The target was the flagellar protein FlbD from Actinomycetes, possibly a single domain of it: MITLTRLSGSAFVLNSDLIERIDCTPDTVITLIDGKKYVVSESLETIVDAVRDYRSQVVAFGSQIAEAPPPPLRSARGNEPEHASSERSNLVPLARPHGEC

The starting binder was an antibody Fv: VH: EVQLVQSGAEVKKPGASVKVSCKASGYNFTVYWAHWVRQAPGQGLEWIGGIFPRDGNTKYRRKFQGRVTMTADTSTSTVYMELSSLRSEDTAVYYCTRPGDGDDDGGLEYWGQGTLVTVSS VL: DVQVTQSPSSLSASVGDRVTITCRSSQSILDDDLEYSLSWYLHKPGKAPQLLIYGNSNRASGVPDRFSGSGSGTDFTLTISSLQPEDFATYYCLQQYLSLFTFGQGTKVEIK

Computed backbone of the complex, before any changes:
């Protein structure tokens, strides 16, 4: 998930896993796999960097969880709540939308 | 309230450069495009280009490509337009302007007071 | 680049007249769902331009209802239903294609 800005200045969050391609003609236009298009204020390079940062953080946090002691229960598979804890809500250091949500 | 305050008038010789500033206040500077528009004496309005301050993304009218550079300083909420290799036809009032808050097509609602740039031998 | 042509270049009219200014773009359609956006401005000497109409037909805040915009595709119209003495000015259309902007050459309206 990455935060982007419309030409109007309003923020929105995009599921970056759904991006098919990004064109600069001359504005930055994101085409999703369903054909839907979004025009954004950010440059193509900025979006590429944001997607890389997001995916890098996902990998880093996944590695930390894999090295943690197993949770006390079982059933486990998934109870955890995981995570529940701060790690999930606080694991996304991306800029949050200002008052948009 | 949204305000755009521009630097003062400039007099330059042909071949020089000019850098005009526009200080913004009253809104979140980083997320709105800032545009520059000029009017030469006896001529119409002409869009020069714009900048998205958050990442410095710029778009320039083809006519100005290579001679114009726009920058933004988010710490001072100020945009700059530098026009190089000045000619007498670059004599104009230069305006900074910002889109309205509406949807994707809000028009250029807020305008600076204008900066007269005079290029004379 | 897209070319934008206004007509007429100038006109003279009396107070109370209906005035129509047209704006035509050299390019009308995108390969995808992206369309032009058109706005209209009033400009008097010594003052910054004033937004009248945005998004083809929406009046900006504080603009009198005698101003209206219409049109689609390549052809757009600003109408002043009953010209007032303060409407002496030069009017510009501005085509917005995404983040790119092209002004028409302007229409000078003189009050007789």
């Amino acid at each position: 998930m990455i935060t982007l800005t419309r030409l109007s200045g309003s923020a929105f969050v995009l599921n970056s896993d759904l991006i098919e391609r990004i064109d600069c003609t001359p504005d930055t236009v994101i085409t999703l796999i369903d054909g839907k298009k979004y025009v954004v204020s950010e440059s193509l390079e900025t979006i590429v960097d944001a997607v890389r940062d997001y995916r890098s953080q996902v990998v880093a946090f996944g590695s930390q969880i894999a090295e943690a002691p197993p949770p006390p229960l079982r059933s486990a598979r998934g109870n955890e709540p995981e995570h529940a804890s701060s790690e999930r809500s606080n694991l996304v250091p991306l800029a949050r939308p200002h008052g948009e949500c | 309230e949204v305000q755009l305050v521009q630097s003062g008038a400039e007099v330059k010789k042909p071949g020089a450069s000019v850098k005009v500033s526009c200080k913004a206040s009253g809104y979140n500077f980083t997320v709105y495009w800032a545009h520059w528009v000029r009017q030469a004496p006896g001529q119409g309005l002409e869009w020069i280009g714009g900048i998205f301050p958050r990442d410095g993304n710029t778009k320039y009218r083809r006519k100005f490509q290579g001679r114009v550079t726009m920058t933004a300083d988010t710490s001072t909420s100020t945009v700059y337009m530098e026009l190089s290799s000045l000619r007498s036809e670059d004599t104009a009032v230069y305006y900074c302007t910002r889109p309205g808050d509406g949807d994707d097509d809000g028009g250029l609602e807020y305008w600076g007071q204008g900066t007269l740039v005079t290029v004379s031998s | 680049d897209v070319q934008v042509t206004q007509s007429p270049s100038s006109l003279s009219a009396s107070v109370g007249d209906r005035v129509t200014i047209t704006c035509r773009s050299s390019q009308s359609i995108l390969d995808d769902d992206l369309e032009y956006s058109l706005s209209w401005y009033l400009h008097k000497p010594g003052k910054a331009p004033q937004l009248l109409i945005y998004g083809n037909s929406n009046r900006a805040s504080g603009v009198p209802d005698r101003f209206s915009g219409s049109g689609s595709g390549t052809d757009f119209t600003l109408t002043i239903s009953s010209l007032q003495p303060e409407d002496f000015a030069t009017y510009y259309c501005l085509q917005q294609y995404l983040s790119l902007f092209t002004f028409g050459q302007g229409t000078k309206v003189e009050i007789k």

The site comprised strand and loop residues from Thr5 to Ser10, Thr25 to Val29 and Gly35 to Ser43, together with Thr46 in a helix. Target residues carry no prefix here, while H: and L: mark the antibody's heavy and light chains, each numbered sequentially. All structures and binding effects were predicted by computation, not measured in a laboratory.

Initially, CDR-H1 lay against Leu7, Ser8 and Ser41, and CDR-H2 formed hydrogen bonds with Thr5, Pro26, Ser41, Ser43 and Thr46. The light chain covered Pro26, Asp27, Lys37 and Val39. Each design was built from and compared with the best one so far, called the template.

## Design 1

H:Asn57Arg replaced a CDR-H2 asparagine that hydrogen-bonded to the Ser41 backbone and rested against Ser43. The variant's predicted affinity sank far below the template's. No reliable complex emerged, so the cause was uncertain, but these particular surroundings may have accommodated the longer side chain poorly.

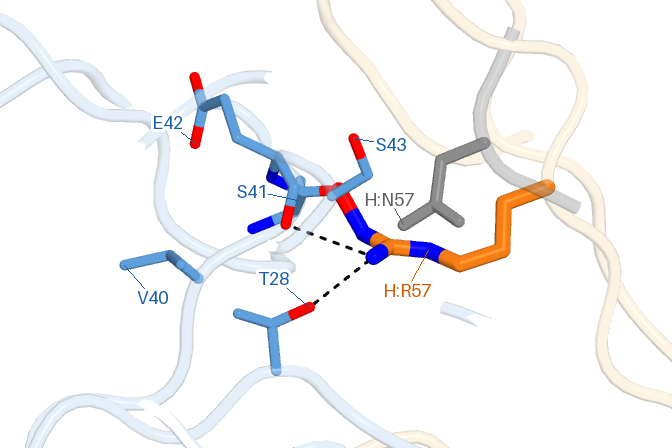
H:Asn57Arg near target Ser41, Glu42 and Ser43, with the old side chain gray, the new one orange and target residues blue. Dashes in these pictures mark polar contacts in a single prediction; the text goes by what most predictions agree on, which may be fewer bonds.

## Design 2

H:Val31Leu/H:Phe52Tyr/L:Ser99Asn/L:Leu100Val altered three loops. H:Val31 had grazed Thr5 and Gly9, H:Phe52 had lain against Thr5, Ser41 and Glu42, L:Ser99 had hydrogen-bonded to Asp27, and L:Leu100 had covered Pro26. Engineered into the template, the substitutions greatly loosened predicted binding. The antibody could not be placed with confidence, and no single change could be blamed.

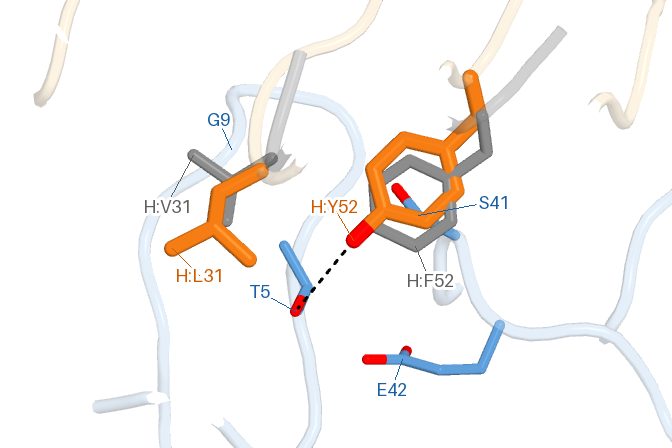
H:Phe52Tyr and H:Val31Leu with target Thr5, Gly9, Ser41 and Glu42.

## Design 3

L:Ser99His changed the CDR-L3 serine that bonded to Asp27 through both backbone and side chain. The computed call was that binding was sharply down. The binding geometry was unresolved, but a bulky ring probably could not reproduce the small hydroxyl's close approach to the carboxylate.

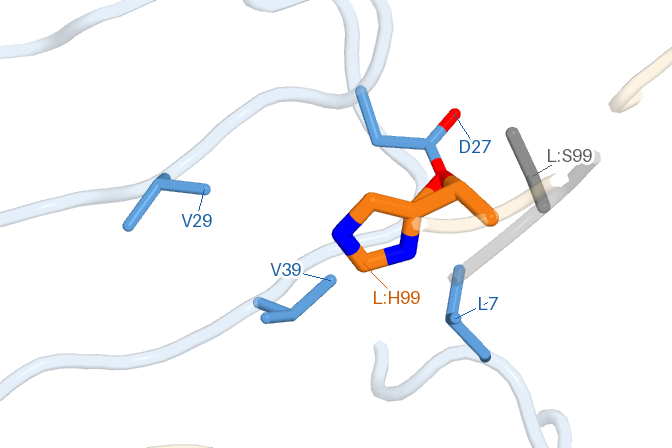
L:Ser99His with target Leu7, Asp27, Val29 and Val39.

## Design 4

H:Phe52Lys put a flexible, charged chain in place of the CDR-H2 ring beside Thr5, Ser41 and Glu42. Predicted affinity fell far below the template's. No dependable arrangement was found, though a plausible cause was the loss of a flat, rigid packing surface.

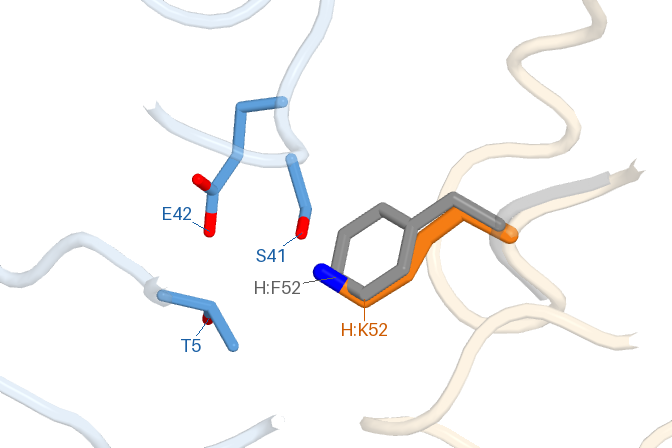
H:Phe52Lys, overlaid on the template's pose, with target Thr5, Ser41 and Glu42.

## Design 5

H:Val31His/H:Trp33Asn/H:Phe52Tyr/H:Asn57Tyr changed the valine near Gly9 and three residues surrounding Ser41. Among them, H:Trp33 had pressed against Leu7 and hydrogen-bonded to Ser41. Together the substitutions severely weakened modelled binding. New contacts could not be assigned; losing the large indole may have mattered, but its effect was not isolated.

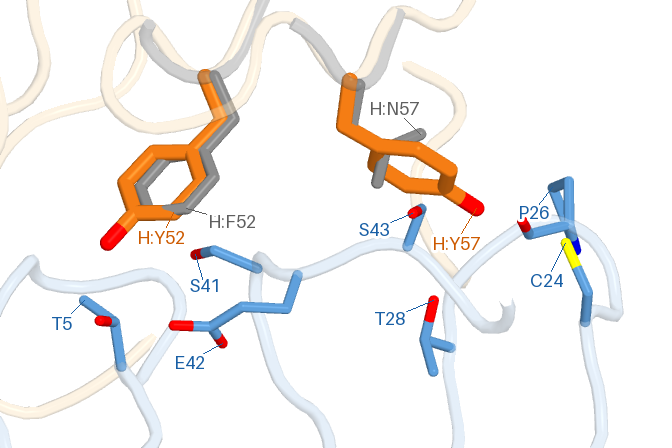
H:Asn57Tyr and H:Phe52Tyr, overlaid on the template's pose, near target Thr5, Ser41, Glu42 and Ser43.

## Design 6

L:Asp32Gln neutralized a CDR-L1 residue that leaned on Lys37. The prediction was that binding was about flat, and the template was retained. The glutamine made no lasting target contact, suggesting that the Lys37 interaction had contributed little.

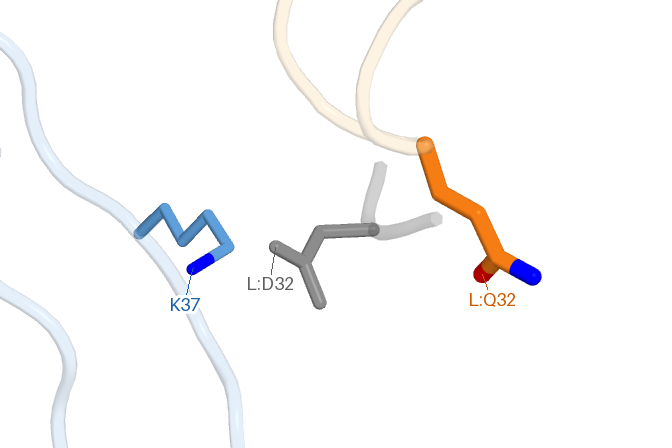
L:Asp32Gln with target Lys37.

## Design 7

H:Pro99Leu replaced a proline at the base of CDR-H3 that had no persistent target contact. Predicted affinity rose above the template's, and this design became the new template. The leucine brushed Leu7. So light a hydrophobic contact may not explain the whole gain, and removing proline's backbone constraint perhaps also let the loop settle better.

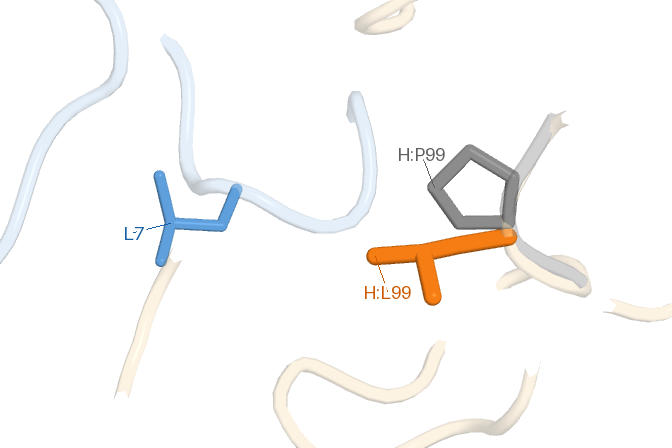
H:Pro99Leu with target Leu7.

## Design 8

H:Asp55Glu lengthened the CDR-H2 acid that hydrogen-bonded to the Ser43 backbone and the Ser43 and Thr46 hydroxyls. In the template, this substitution loosened predicted binding. Glutamate kept those bonds and lay against Glu42 and Thr46, while the H:Gly102 backbone gained a bond to Ser8. However, H:Phe52 lost contact with Glu42, and H:Asn57 with Ser43, so the extra methylene may have displaced these neighbors.

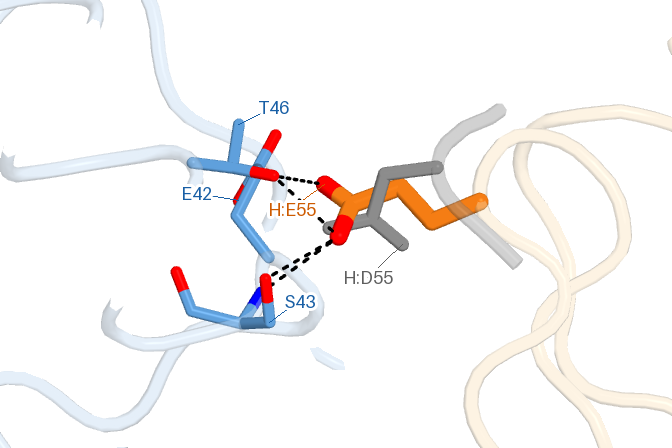
H:Asp55Glu with target Glu42, Ser43 and Thr46.

## Design 9

H:Arg54Ala/H:Asp103Lys/L:Tyr97Ile/L:Leu98Gln involved both chains. H:Arg54 had a hydrogen bond to Thr5 and a salt bridge to Glu42, and L:Leu98 lay over Asp27 and Val39. H:Asp103 and L:Tyr97 only skimmed Ser8 and Asp27, respectively. The computed verdict was that binding was down.

H:Ala54 and L:Ile97 held no steady contacts and L:Leu34 lost Val39, whereas H:Lys103 and L:Gln98 kept their predecessors' partners. Losing the arginine's polar bonds was a likely, though unproven, contributor.

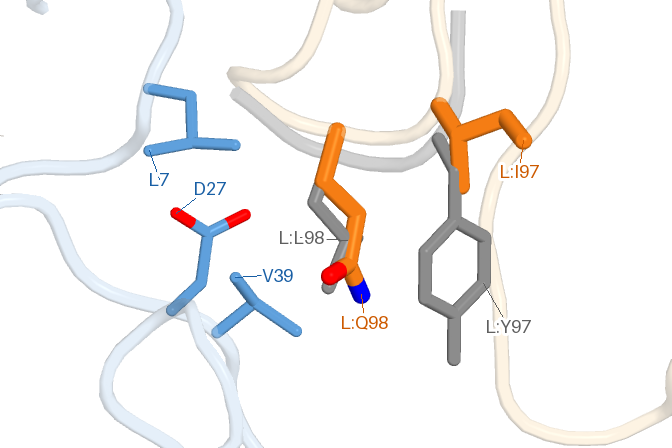
L:Leu98Gln and L:Tyr97Ile with target Leu7, Asp27 and Val39.

## Design 10

H:Trp33Asn/H:Asp55Asn/H:Asp104Asn/L:Leu34Glu changed four contact residues. H:Trp33 had engaged Leu7 and Ser41, H:Asp55 had bonded to Ser43 and Thr46, H:Asp104 had bonded to Ser8, and L:Leu34 had met Val39. Expected affinity dropped far below the template's. No trustworthy complex was obtained; lost hydrophobic surface and weaker hydrogen-bond acceptors could both have contributed.

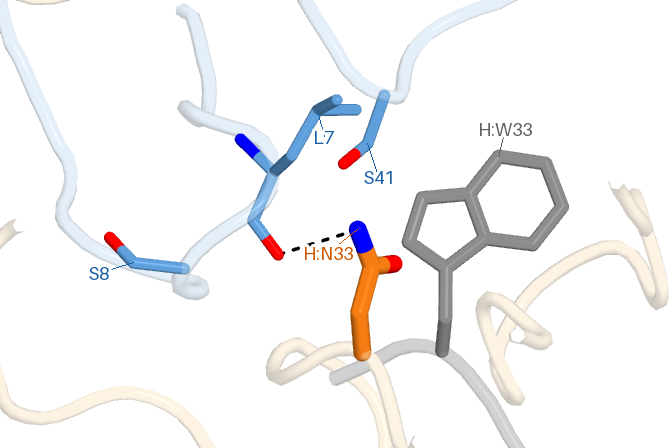
H:Trp33Asn with target Leu7, Ser8 and Ser41.

## Design 11

H:Pro53Val/H:Asp105Ala/L:Leu98Gly/L:Leu100Gly changed two heavy-chain residues without steady contacts and two CDR-L3 leucines that together covered Pro26, Asp27 and Val39. The combination weakened predicted binding. L:Gly98 only grazed Leu7 and Asp27, and L:Gly100 made no lasting contact. Hydrogen bonds from H:Arg54 to Thr5 and from H:Asp104 to the Ser8 backbone also disappeared. The glycines may have cost both packing and loop rigidity, although they were not tested separately.

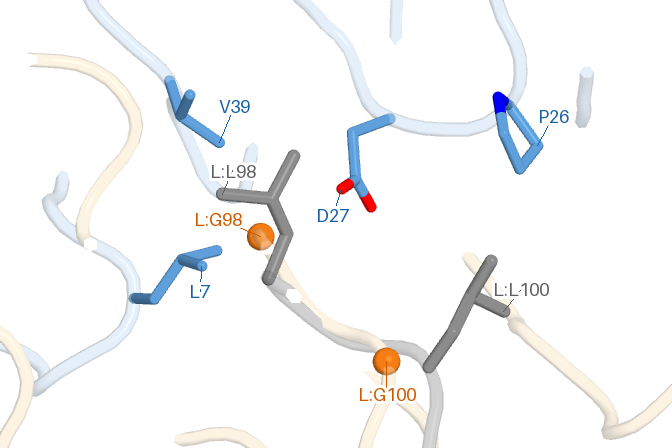
L:Leu98Gly and L:Leu100Gly with target Leu7, Pro26, Asp27 and Val39.

## Design 12

H:Asp103Met replaced a CDR-H3 acid that just reached Ser8. Binding was computed to be essentially flat, and the template stood. Methionine touched Ser8 just as lightly, implying that this position depended little on charge.

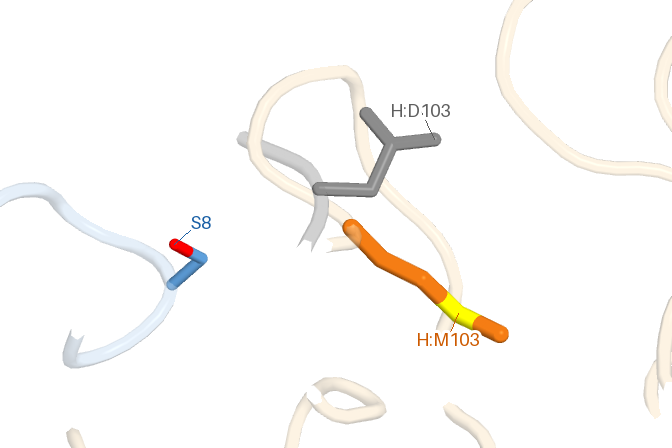
H:Asp103Met with target Ser8.

## Design 13

H:Trp33Val/H:Asp55Ser/H:Asn57Tyr/H:Gly100Tyr exchanged three residues that supplied hydrogen bonds to Ser41, Ser43 and Thr46, plus a CDR-H3 glycine with no regular contact. The variant's predicted affinity sank far beneath the template's. Its placement was uncertain, and disruption of several neighboring bonds at once was only a plausible explanation.

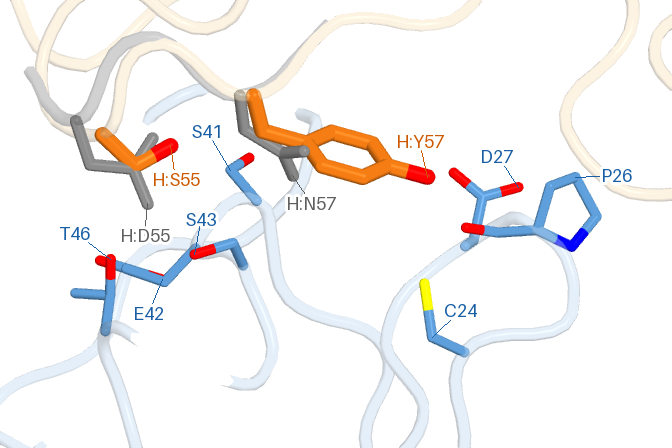
H:Asn57Tyr and H:Asp55Ser, overlaid on the template's pose, near target Pro26, Ser41, Ser43 and Thr46.

## Design 14

In H:Phe29Leu/L:Leu30Tyr/L:Leu100Gly/L:Phe101Tyr, only L:Leu100 had consistently touched the target, at Pro26. Introduced into the template, the substitutions greatly loosened modelled binding. No convincing complex was available to explain why. Besides removing the Pro26 contact, they may have disturbed residues that supported the loops.

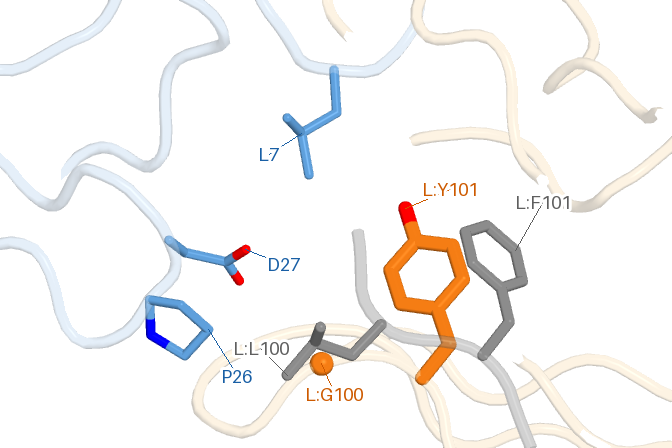
L:Leu100Gly and L:Phe101Tyr with target Leu7, Pro26 and Asp27.

## Design 15

H:Asn57Glu placed an acid where asparagine had met Ser43 and bonded to the Ser41 backbone. The prediction was that binding was steeply down, with no well-defined complex. Glutamate cannot ordinarily donate a side-chain hydrogen bond, and its charge may have been repelled by nearby Glu42 and Asp27.

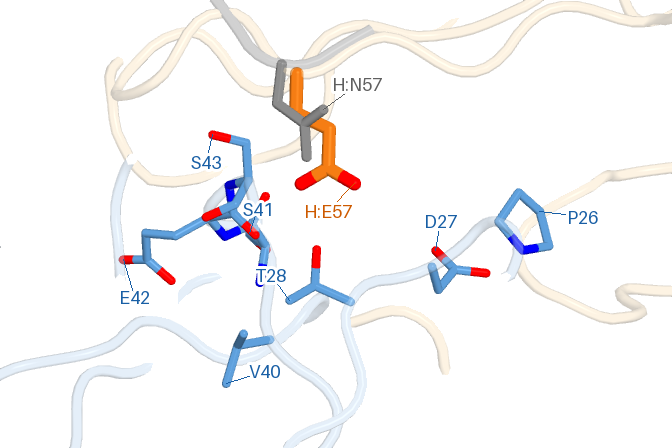
H:Asn57Glu, overlaid on the template's pose, near target Asp27, Ser41, Glu42 and Ser43.

## Design 16

L:Gln96Arg changed a CDR-L3 residue with no sustained target contact. Predicted affinity climbed above the template's, and the substitution was carried forward alongside H:Pro99Leu. The arginine made only glancing contact with Leu7, too little to explain the improvement.

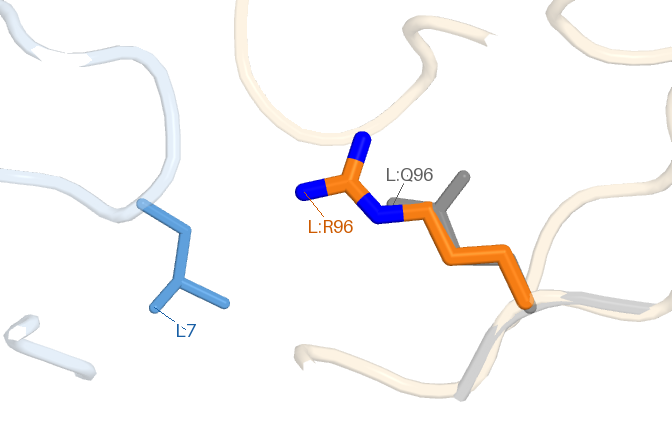
L:Gln96Arg with target Leu7.

## Design 17

H:Val31Asn/H:Asp55Glu/H:Asn57Arg/L:Leu98Met spanned the site. H:Val31 had rested on Gly9, H:Asp55 and H:Asn57 had between them bonded to Ser41, Ser43 and Thr46, and L:Leu98 had covered Asp27 and Val39. Engineered into the template, the set tightened predicted binding, and all four substitutions were kept.

H:Glu55 and H:Arg57 preserved the hydrogen bonds, and both lay against Glu42 and Ser43. L:Met98 extended its reach to Pro26 and Val29, and L:Leu34 also met Val29. H:Asn31 only skimmed Thr5 and Gly9, while H:Phe52 lost Thr5 and Glu42.

H:Asp55Glu and H:Asn57Arg had each been unfavorable alone in earlier templates. The two longer, oppositely charged side chains may have fitted better as a pair, but the other substitutions or the changed template could equally have been responsible.

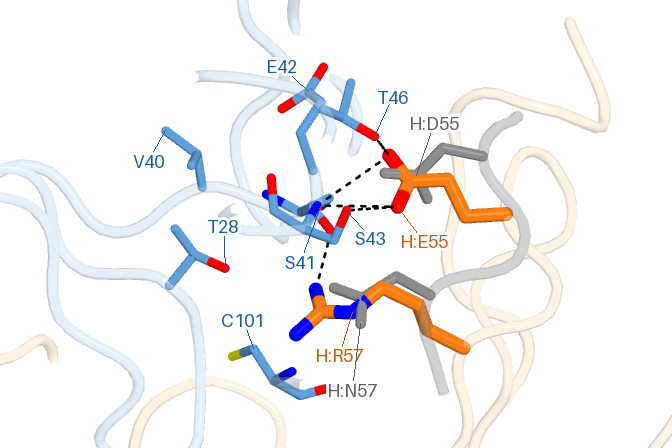
H:Asn57Arg and H:Asp55Glu near target Ser41, Glu42, Ser43 and Thr46.

## Design 18

H:Asn31Leu replaced the CDR-H1 asparagine at the edge of Thr5 and Gly9. The computed call was that binding was down, so asparagine stayed. Leucine made the same faint contacts, which left the loss unexplained.

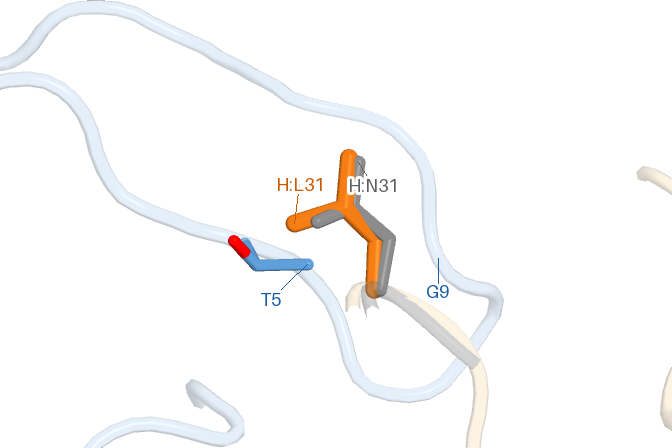
H:Asn31Leu with target Thr5 and Gly9.

## The resulting antibody

Design 17 was the best overall: VH: EVQLVQSGAEVKKPGASVKVSCKASGYNFTNYWAHWVRQAPGQGLEWIGGIFPREGRTKYRRKFQGRVTMTADTSTSTVYMELSSLRSEDTAVYYCTRLGDGDDDGGLEYWGQGTLVTVSS VL: DVQVTQSPSSLSASVGDRVTITCRSSQSILDDDLEYSLSWYLHKPGKAPQLLIYGNSNRASGVPDRFSGSGSGTDFTLTISSLQPEDFATYYCLQRYMSLFTFGQGTKVEIK

It carried H:Val31Asn/H:Asp55Glu/H:Asn57Arg/H:Pro99Leu/L:Gln96Arg/L:Leu98Met. Its predicted binding was far better than that of the starting antibody, although the modelled interface was only moderately certain.

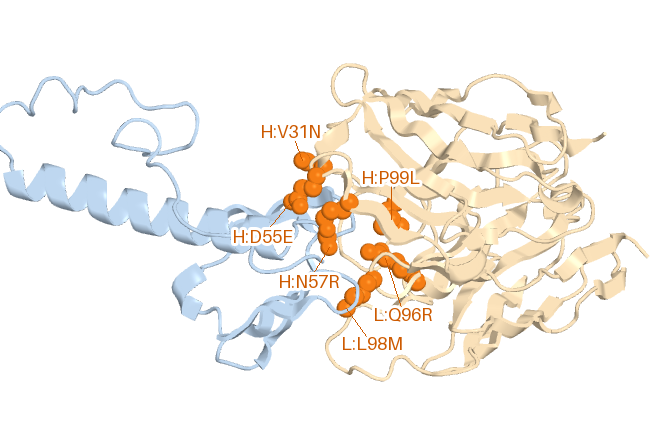
The whole final complex, with the target pale blue, the binder pale orange and side chains that differ from the start as orange spheres.

## What the target favored

Along Ser41 to Thr46, the predictions favored hydrogen-bonding side chains flanked by aromatic ones. H:Trp33 and H:Phe52 met Ser41, H:Arg54 linked Thr5 and Glu42, an acid at H:55 bonded to Ser43 and Thr46, and a hydrogen-bond donor at H:57 engaged the Ser41 backbone. Glutamate and arginine at those last two positions were favored only when introduced together with other changes.

Around Pro26, Asp27, Val29 and Val39, the favored arrangement was hydrophobic side chains at L:34, L:98 and L:100, with a small serine at L:99 bonding to Asp27. Near Leu7 and Ser8, H:Leu99 and L:Arg96 each improved predicted binding as single substitutions. In the final model, CDR-H3 also bonded to Ser8 and Ser10 through the H:Gly102 backbone and formed a salt bridge from H:Asp104 to Arg6.

L:32 and H:103 tolerated the loss of their acids. The predictions argued against lysine at H:52, glutamate at H:57, histidine at L:99 and leucine at H:31. Less directly, because the evidence came from combined substitutions, they also discouraged shrinking H:Trp33, H:Arg54 or the hydrophobic contact residues of CDR-L3.